Target: LamG domain-containing protein from a member of the DPANN group of archaea

Target sequence: MQIGVKEQHIEDLTKNTQMNVEEGSITFWIDVNKVKYNDNQATILLNWGNKDGSLFIVKDSDNKLKFFHVYYGFGRTDAEIDVRDLSSGEKHMVAVTWSVPKKEINLYIDGGKRKVKSLIKY

Starting design, a 63-residue minibinder: DDYRIRVRVLDKDGDEIEPEVFRKKDDDGLIIIIRFRDKNGEEQRIQIDAAGVIDIDITFKVN

Structure prediction before any mutation:
Amino acid sequence: MQIGVKEQHIEDLTKNTQMNVEEGSITFWIDVNKVKYNDNQATILLNWGNKDGSLFIVKDSDNKLKFFHVYYGFGRTDAEIDVRDLSSGEKHMVAVTWSVPKKEINLYIDGGKRKVKSLIKY
Amino acid sequence: DDYRIRVRVLDKDGDEIEPEVFRKKDDDGLIIIIRFRDKNGEEQRIQIDAAGVIDIDITFKVN
Repeated sequence: MQIGVKEQHIEDLTKNTQMNVEEGSITFWIDVNKVKYNDNQATILLNWGNKDGSLFIVKDSDNKLKFFHVYYGFGRTDAEIDVRDLSSGEKHMVAVTWSVPKKEINLYIDGGKRKVKSLIKY
Repeated sequence: DDYRIRVRVLDKDGDEIEPEVFRKKDDDGLIIIIRFRDKNGEEQRIQIDAAGVIDIDITFKVN
């Protein structure tokens, strides 16, 4: 019985014992079979969280790629880049960084050809 | 193609902690499980839902 695969995702996210909201980086290639850039649909690329906060990367229904740094009880910091014009015929790379000590998050696409920095206020 | 996963875990001094990395691939995509023993000897477990992702490199610092 695999009824719990989706529920395992939700349950496992709340049971993660180590989630360092303070500092780190993630770099990945987008799976074009799962993510379309101009379809007005929200598609989750990556979700990493626990009871203290979460890191969330989504191509949202407004056709922006978004990185959320969420620190429960304190706030949320968002970085977003319009991606509606990205070509599905090419591979695209995403990089994110976060640092509470430095008070910033960053979102980069294709080695920084598109990039944005947002300031953490907590 | 196989998903390529690279994980680096750093302690507070910047030294690497060797993690165990497992992947689970299902109809919804990639799930990454990272396990390592912290400096107190306690087992730590992280699960990441990477449903829209291929070829991922993760680096994070632990306390």

The structures and effects described here are computed expectations, not measurements, and real binding may turn out differently.

## Round 1: Gln44→Arg + Ile48→Val

Both swaps fell on the binder's strand 4, and together they were predicted to be helpful. In the parent, here the starting design, Gln44 hydrogen-bonded to the target's Thr17, while Ile48 packed against Leu46 and Trp48. Arg44 gave up that bond and only brushed the target's Gln18. Val48, smaller but still greasy, kept both of its partners. A backbone hydrogen bond between the binder's Asp55 and the target's Trp29 also disappeared. The contacts therefore don't account for the gain, and it can't be assigned to either swap. Both were carried forward.

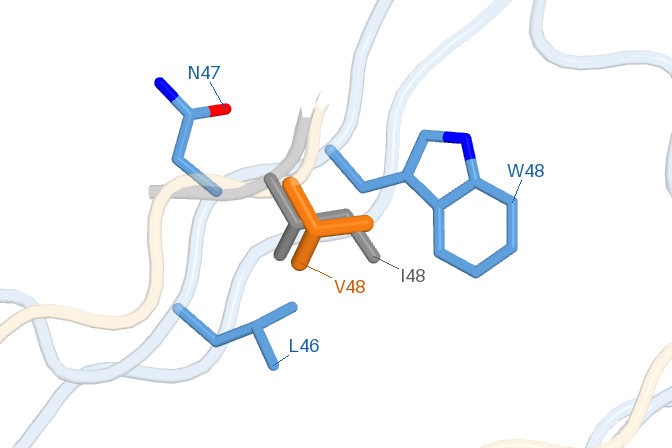
Ile48→Val beside the target's Leu46, Asn47 and Trp48, with the old side chain in gray, the new one in orange and target residues in blue. The close-ups each come from a single predicted structure, whose polar contacts are dashed; some don't hold up in repeat predictions, and the text doesn't count them.

## Round 2: Phe60→Tyr

This single swap on strand 5 was predicted to be very harmful, so the parent stayed as it was. Phe60 had packed on the target's Val21 and Trp48. Tyr60 kept Trp48 but exchanged Val21 for Met19 and Asn20. Next door, Lys61 lost its backbone pairing with the target's Glu23, although Asp55 gained a salt bridge with Lys91. Tyrosine is phenylalanine plus a polar hydroxyl, and that group was probably a poor fit for a spot that had been purely hydrophobic.

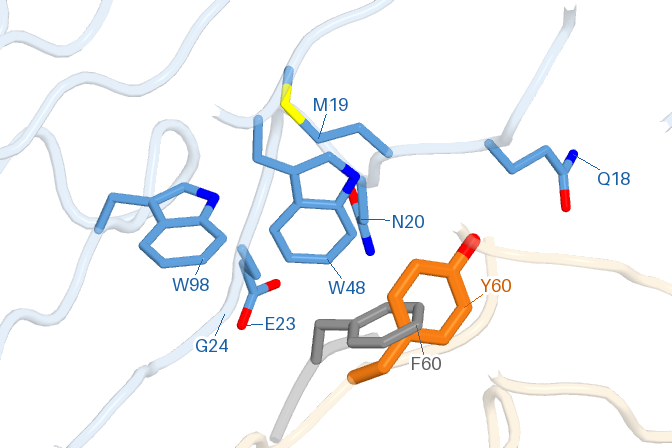
Phe60→Tyr, drawn with the target's Gln18, Met19, Asn20, Glu23, Gly24, Trp48 and Trp98.

## Round 3: Phe60→Gln + Lys61→Phe

Changing these strand 5 neighbors together was predicted to be very harmful, and the parent was kept. Phe60 packed on the target's Val21 and Trp48, and Lys61 paired through its backbone with Glu23. With both swaps in place, the binder could no longer be positioned reliably on the target, so there are no new contacts to compare. The pair put a polar side chain where a hydrophobic one had been and removed a positive charge near an acidic residue. Either change could plausibly hurt, and this round doesn't separate them.

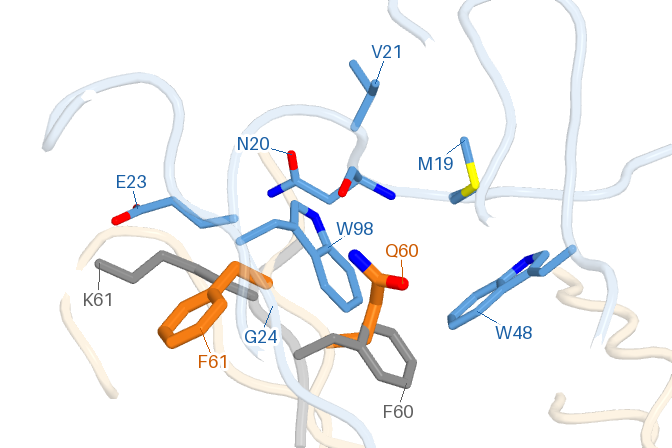
Phe60→Gln and Lys61→Phe near the target's Met19, Asn20, Val21, Glu23, Gly24, Trp48 and Trp98.

## Round 4: Val53→Trp + Thr59→His

A loop swap and a strand 5 swap were combined here, and the pair was predicted to be very harmful. Neither was kept. Val53 had packed on the target's Phe28 and Leu45, and Thr59 had paired backbone to backbone with Ser25. The variant gave no dependable placement on the target. Tryptophan is far bulkier than valine and may not have fitted between those partners, but histidine at 59 could equally be to blame.

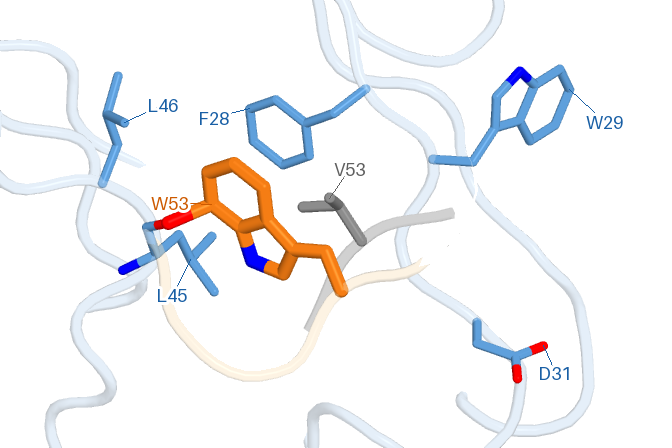
Val53→Trp alongside the target's Phe28, Trp29, Asp31, Leu45 and Leu46.

## Round 5: Gln47→Leu

On strand 4, this swap was predicted to be harmful, though less severely than those of the previous three rounds. The parent was retained. Gln47 had made only light contact with the target's Asn47 and Trp48, whereas Leu47 packed on Leu13. On paper that is a new hydrophobic contact, so the contacts alone don't explain the loss.

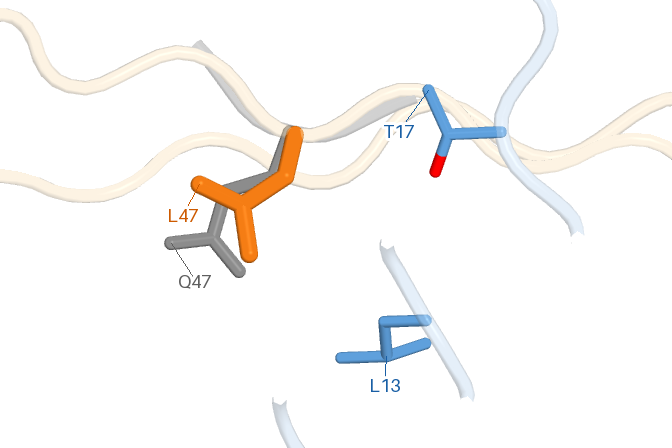
Gln47→Leu with the target's Leu13 and Thr17.

## Round 6: Ile58→Asn

In the middle of strand 5, this swap was predicted to be very harmful, and it was dropped. Ile58 had packed on the target's Ile26 and Trp48. Asn58 still touched Ile26, and its side chain hydrogen-bonded to the backbone of Ser25 and Thr27, but the contact with Trp48 was gone. The whole binder also shifted: Val53 lost Leu45, Ile56 lost Ile26, and Thr59 lost its backbone pairing with Ser25, while Arg44, Arg45 and Asp49 picked up new packing. The likely reason is that a polar side chain replaced a greasy one against a hydrophobic patch, and the new hydrogen bonds didn't make up for it.

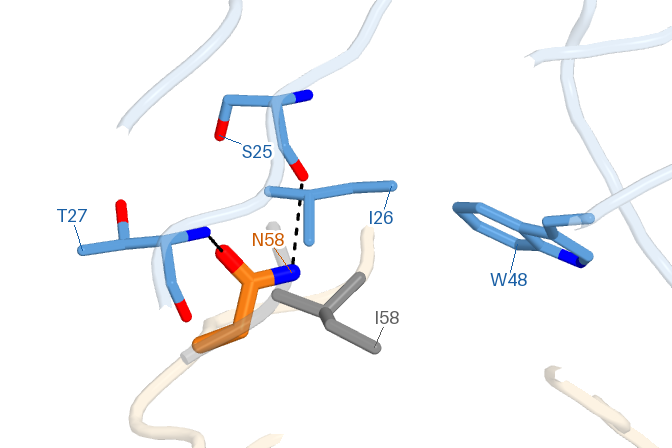
Ile58→Asn, shown with the target's Ser25, Ile26, Thr27 and Trp48.

## Round 7: Ala50→Asp + Asn63→Arg

One swap sat on strand 4 and the other at the binder's C-terminal end. Together they were predicted to be very harmful, and the parent stood. Both original residues had touched the target only lightly, Ala50 at Leu45 and Leu46, Asn63 at Asn20 and Glu22. The variant had no trustworthy placement. A negative charge facing two leucines is a plausible culprit, since arginine near Glu22 looks compatible by charge, but the two swaps were never tested apart.

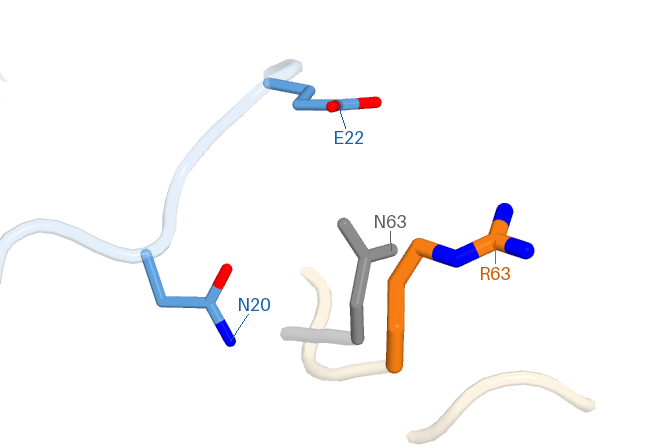
Asn63→Arg, with the variant laid onto the earlier design's pose, near the target's Asn20 and Glu22.

## Round 8: Val53→Ile + Phe60→Ile

This pairing of a loop swap with a strand 5 swap was predicted to be helpful, and both changes joined the parent. Val53 had packed on the target's Phe28 and Leu45; Ile53 held those and added Ile30 and Leu46. At position 60, isoleucine kept Trp48 and traded Val21 for Trp98. Lys61 also came to pack on Glu23, while Asp55 lost packing on Trp29 and Ile56 lost its firm contacts with Ile26 and Phe28. The slightly larger aliphatic side chain at 53 probably filled its hydrophobic surroundings better, though the round doesn't show how much each swap contributed.

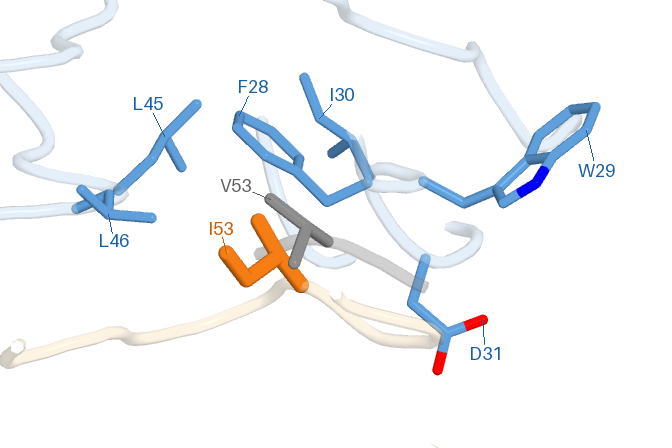
Val53→Ile among the target's Phe28, Trp29, Ile30, Asp31, Leu45 and Leu46.

## Round 9: Val48→Ile

Restoring the starting residue on strand 4 was predicted to be very harmful, so valine remained in the parent. Val48 packed on the target's Leu46 and Trp48. With isoleucine, the binder no longer had a reliable placement. The starting design had carried isoleucine here and still been placed, so the residue isn't unworkable in itself. Its extra bulk may suit this parent less well, but the contacts don't settle the matter.

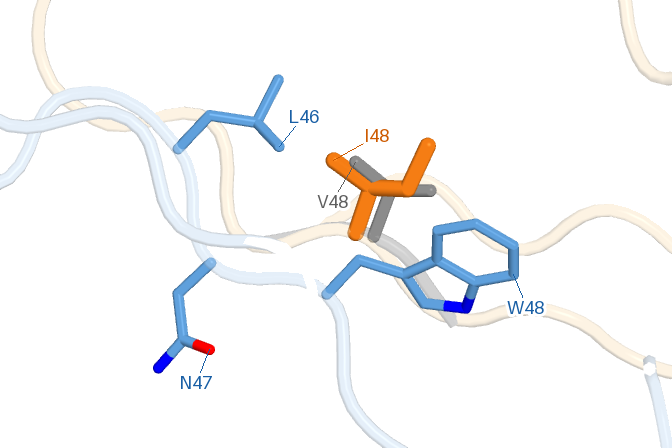
Val48→Ile next to the target's Leu46, Asn47 and Trp48.

## Round 10: Arg23→Val + Asp49→Asn

The combination of a strand 2 swap and a strand 4 swap was predicted to be harmless, with no real change either way, and it was not carried forward. Residue 23 had no lasting contact with the target before or after. Asp49 paired backbone to backbone with the target's Asn47; Asn49 kept that pairing and added a further hydrogen bond and packing with the same residue. Those extra contacts brought no visible benefit, perhaps because the main backbone link was already in place.

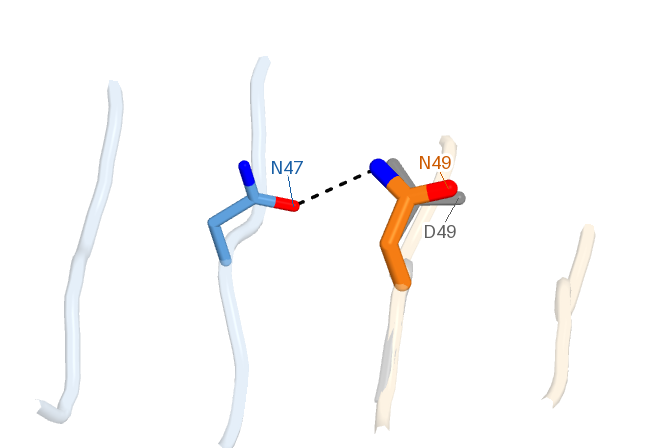
Asp49→Asn facing the target's Asn47.

## Round 11: Val21→Ile + Gln47→Asn

These swaps, on strands 2 and 4, were together predicted to be very harmful, and the parent was unchanged. Val21 had no steady contact with the target, and Gln47 only grazed Asn47, Trp48 and Gly49. The variant's position on the target could not be trusted. With so little contact at stake, the interface offers no explanation, and the round can't say which swap did the damage.

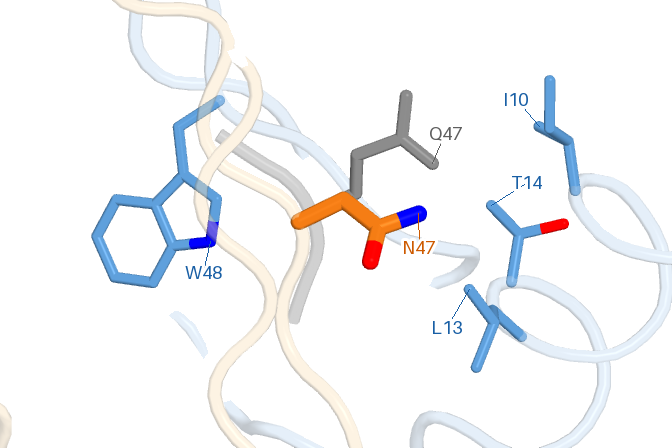
Gln47→Asn close to the target's Ile10, Leu13, Thr14 and Trp48.

## Round 12: Ile56→Asn + Asp57→Ser

Two adjacent strand 5 swaps were predicted to be very harmful as a pair, and neither was adopted. In the parent, Ile56 lightly touched the target's Ile26, Thr27 and Phe28, while Asp57 paired with Thr27 through its backbone. No dependable arrangement survived the change. Placing polar asparagine beside hydrophobic residues may have contributed, but serine at 57 can't be cleared.

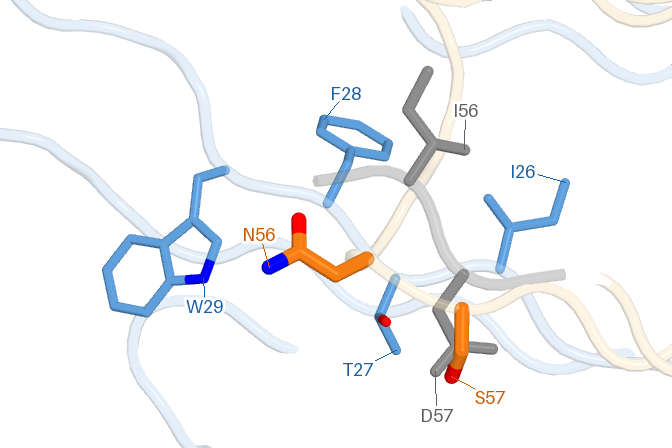
Ile56→Asn and Asp57→Ser, with the variant laid onto the earlier design's pose, by the target's Ile26, Thr27, Phe28 and Trp29.

## Round 13: Ile5→Lys

This swap on strand 1 was predicted to be very harmful, and the parent kept its isoleucine. Ile5 had no steady contact with the target, yet the lysine variant lost its reliable placement. The cause probably lies inside the binder: a charged side chain replacing a hydrophobic one could disturb the fold that holds the interface in shape.

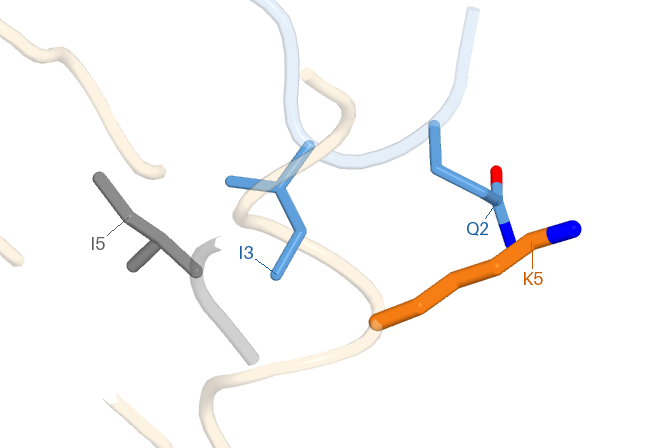
Ile5→Lys, with the variant laid onto the earlier design's pose, and the target's Gln2 and Ile3.

## Round 14: Ile46→Leu + Ile54→Val

Though both swaps exchanged one aliphatic residue for another, the pair was predicted to be very harmful and was left out. On strand 4, Ile46 packed on the target's Trp48. In the loop, Ile54 paired with Trp29 through its backbone and also packed on Trp29 and Asp31. The variant could not be placed with confidence. Hydrophobic character was preserved, so side-chain size or shape may matter here, but the contacts don't show why the drop was so large.

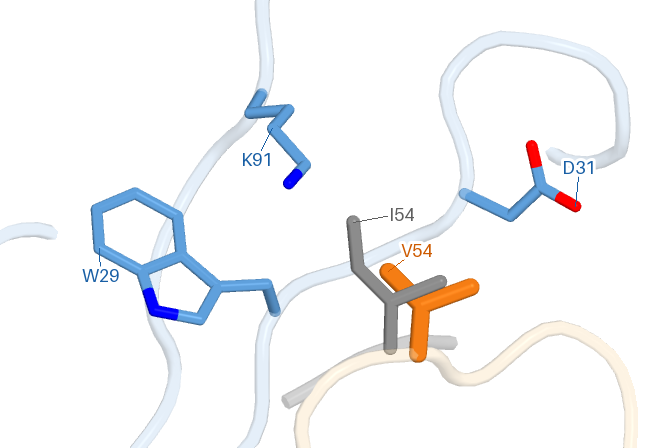
Ile54→Val beside the target's Trp29, Asp31 and Lys91.

## Round 15: Arg45→Glu + Ala51→Ser

Both strand 4 swaps together were predicted to be very harmful, and the parent held. Arg45 had used its side chain to hydrogen-bond to the backbone of the target's Leu13, and it packed on Leu13 and Thr14. Glu45 kept only the packing on Leu13. Ser51 preserved the backbone pairing with Leu45 that Ala51 had made. Elsewhere, Ile53 lost Ile30 and Asp55 regained packing on Trp29. Reversing the charge at 45, near the target's acidic Asp12, is the likelier cause, although the swaps weren't tried separately.

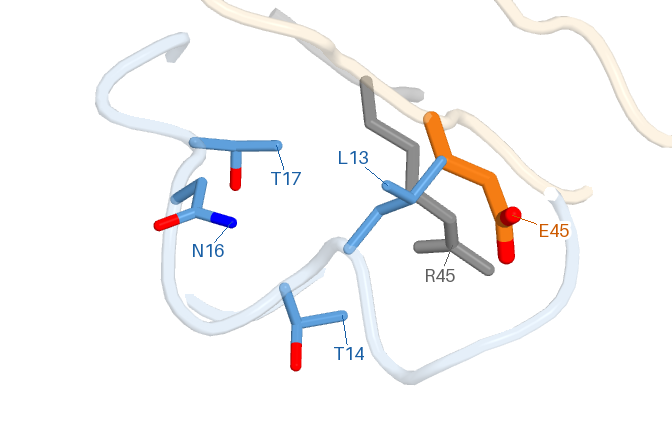
Arg45→Glu near the target's Leu13, Thr14, Asn16 and Thr17.

## Round 16: Gly52→Phe

This loop swap was predicted to be helpful and entered the parent. Gly52 had only its backbone pairing with the target's Asp31. Phe52 kept that and packed on Lys34, Val35, Thr43 and Leu45. The binder's Asp28 also formed a salt bridge with Lys34, at the small cost of Ile53's contact with Leu46. The likely benefit is the large hydrophobic side chain, which covers target surface that glycine, having none, left bare.

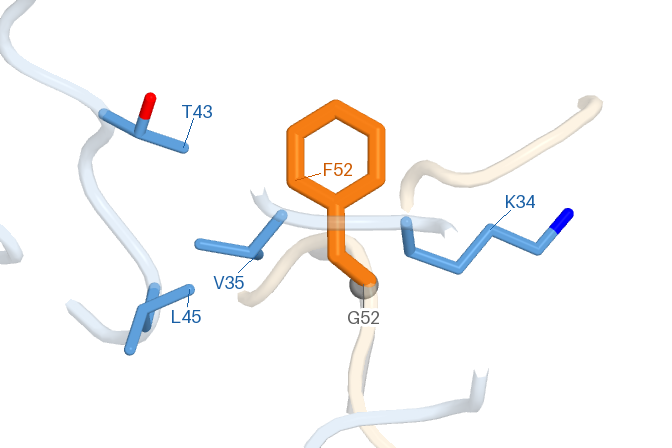
Gly52→Phe with the target's Lys34, Val35, Thr43 and Leu45.

## What this target wants from a binder

The design from Round 16 was the best overall, and it was predicted to be a large improvement on the starting design. It carries Gln44→Arg, Ile48→Val, Gly52→Phe, Val53→Ile and Phe60→Ile.

Final design: DDYRIRVRVLDKDGDEIEPEVFRKKDDDGLIIIIRFRDKNGEERRIQVDAAFIIDIDITIKVN

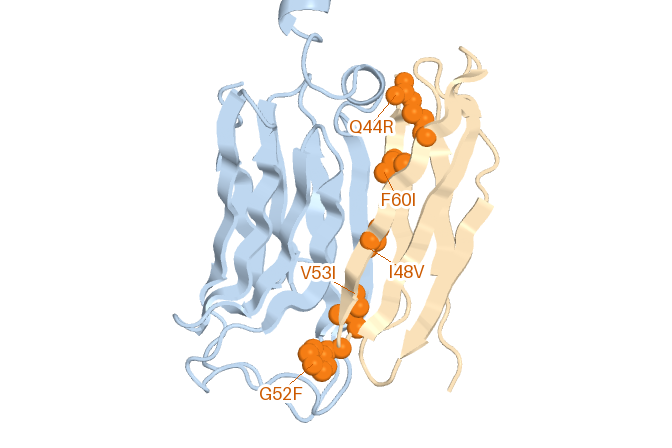
The whole final complex, with the target in pale blue, the binder in pale orange and the side chains that differ from the start as orange spheres.

The predictions favor a binder whose backbone pairs with the target's strands, through positions 49, 51, 52, 54, 57, 59 and 61. Between those links, they favor hydrophobic side chains facing the target's Ile26, Phe28, Leu45, Leu46 and Trp48. Isoleucine served at 46, 53, 54, 58 and 60, and valine at 48. Position 52 rewarded a large aromatic.

Charge matters at the edges. Arginine at 45 reaches Leu13 near an acidic stretch, lysine at 61 meets Glu23, and aspartate at 28 meets Lys34. Asparagine at 49 was tolerated, alongside a change at 23.

What to avoid is clearest where a swap was tried alone: a tyrosine at 60, an asparagine at 58, a leucine at 47, and a lysine at 5, away from the interface. Tryptophan at 53, aspartate at 50, glutamate at 45 and polar residues at 56 also look risky, but each was tested with a partner, so those cautions are tentative. So is any credit to arginine at 44, or to isoleucine at 53 or 60 taken singly.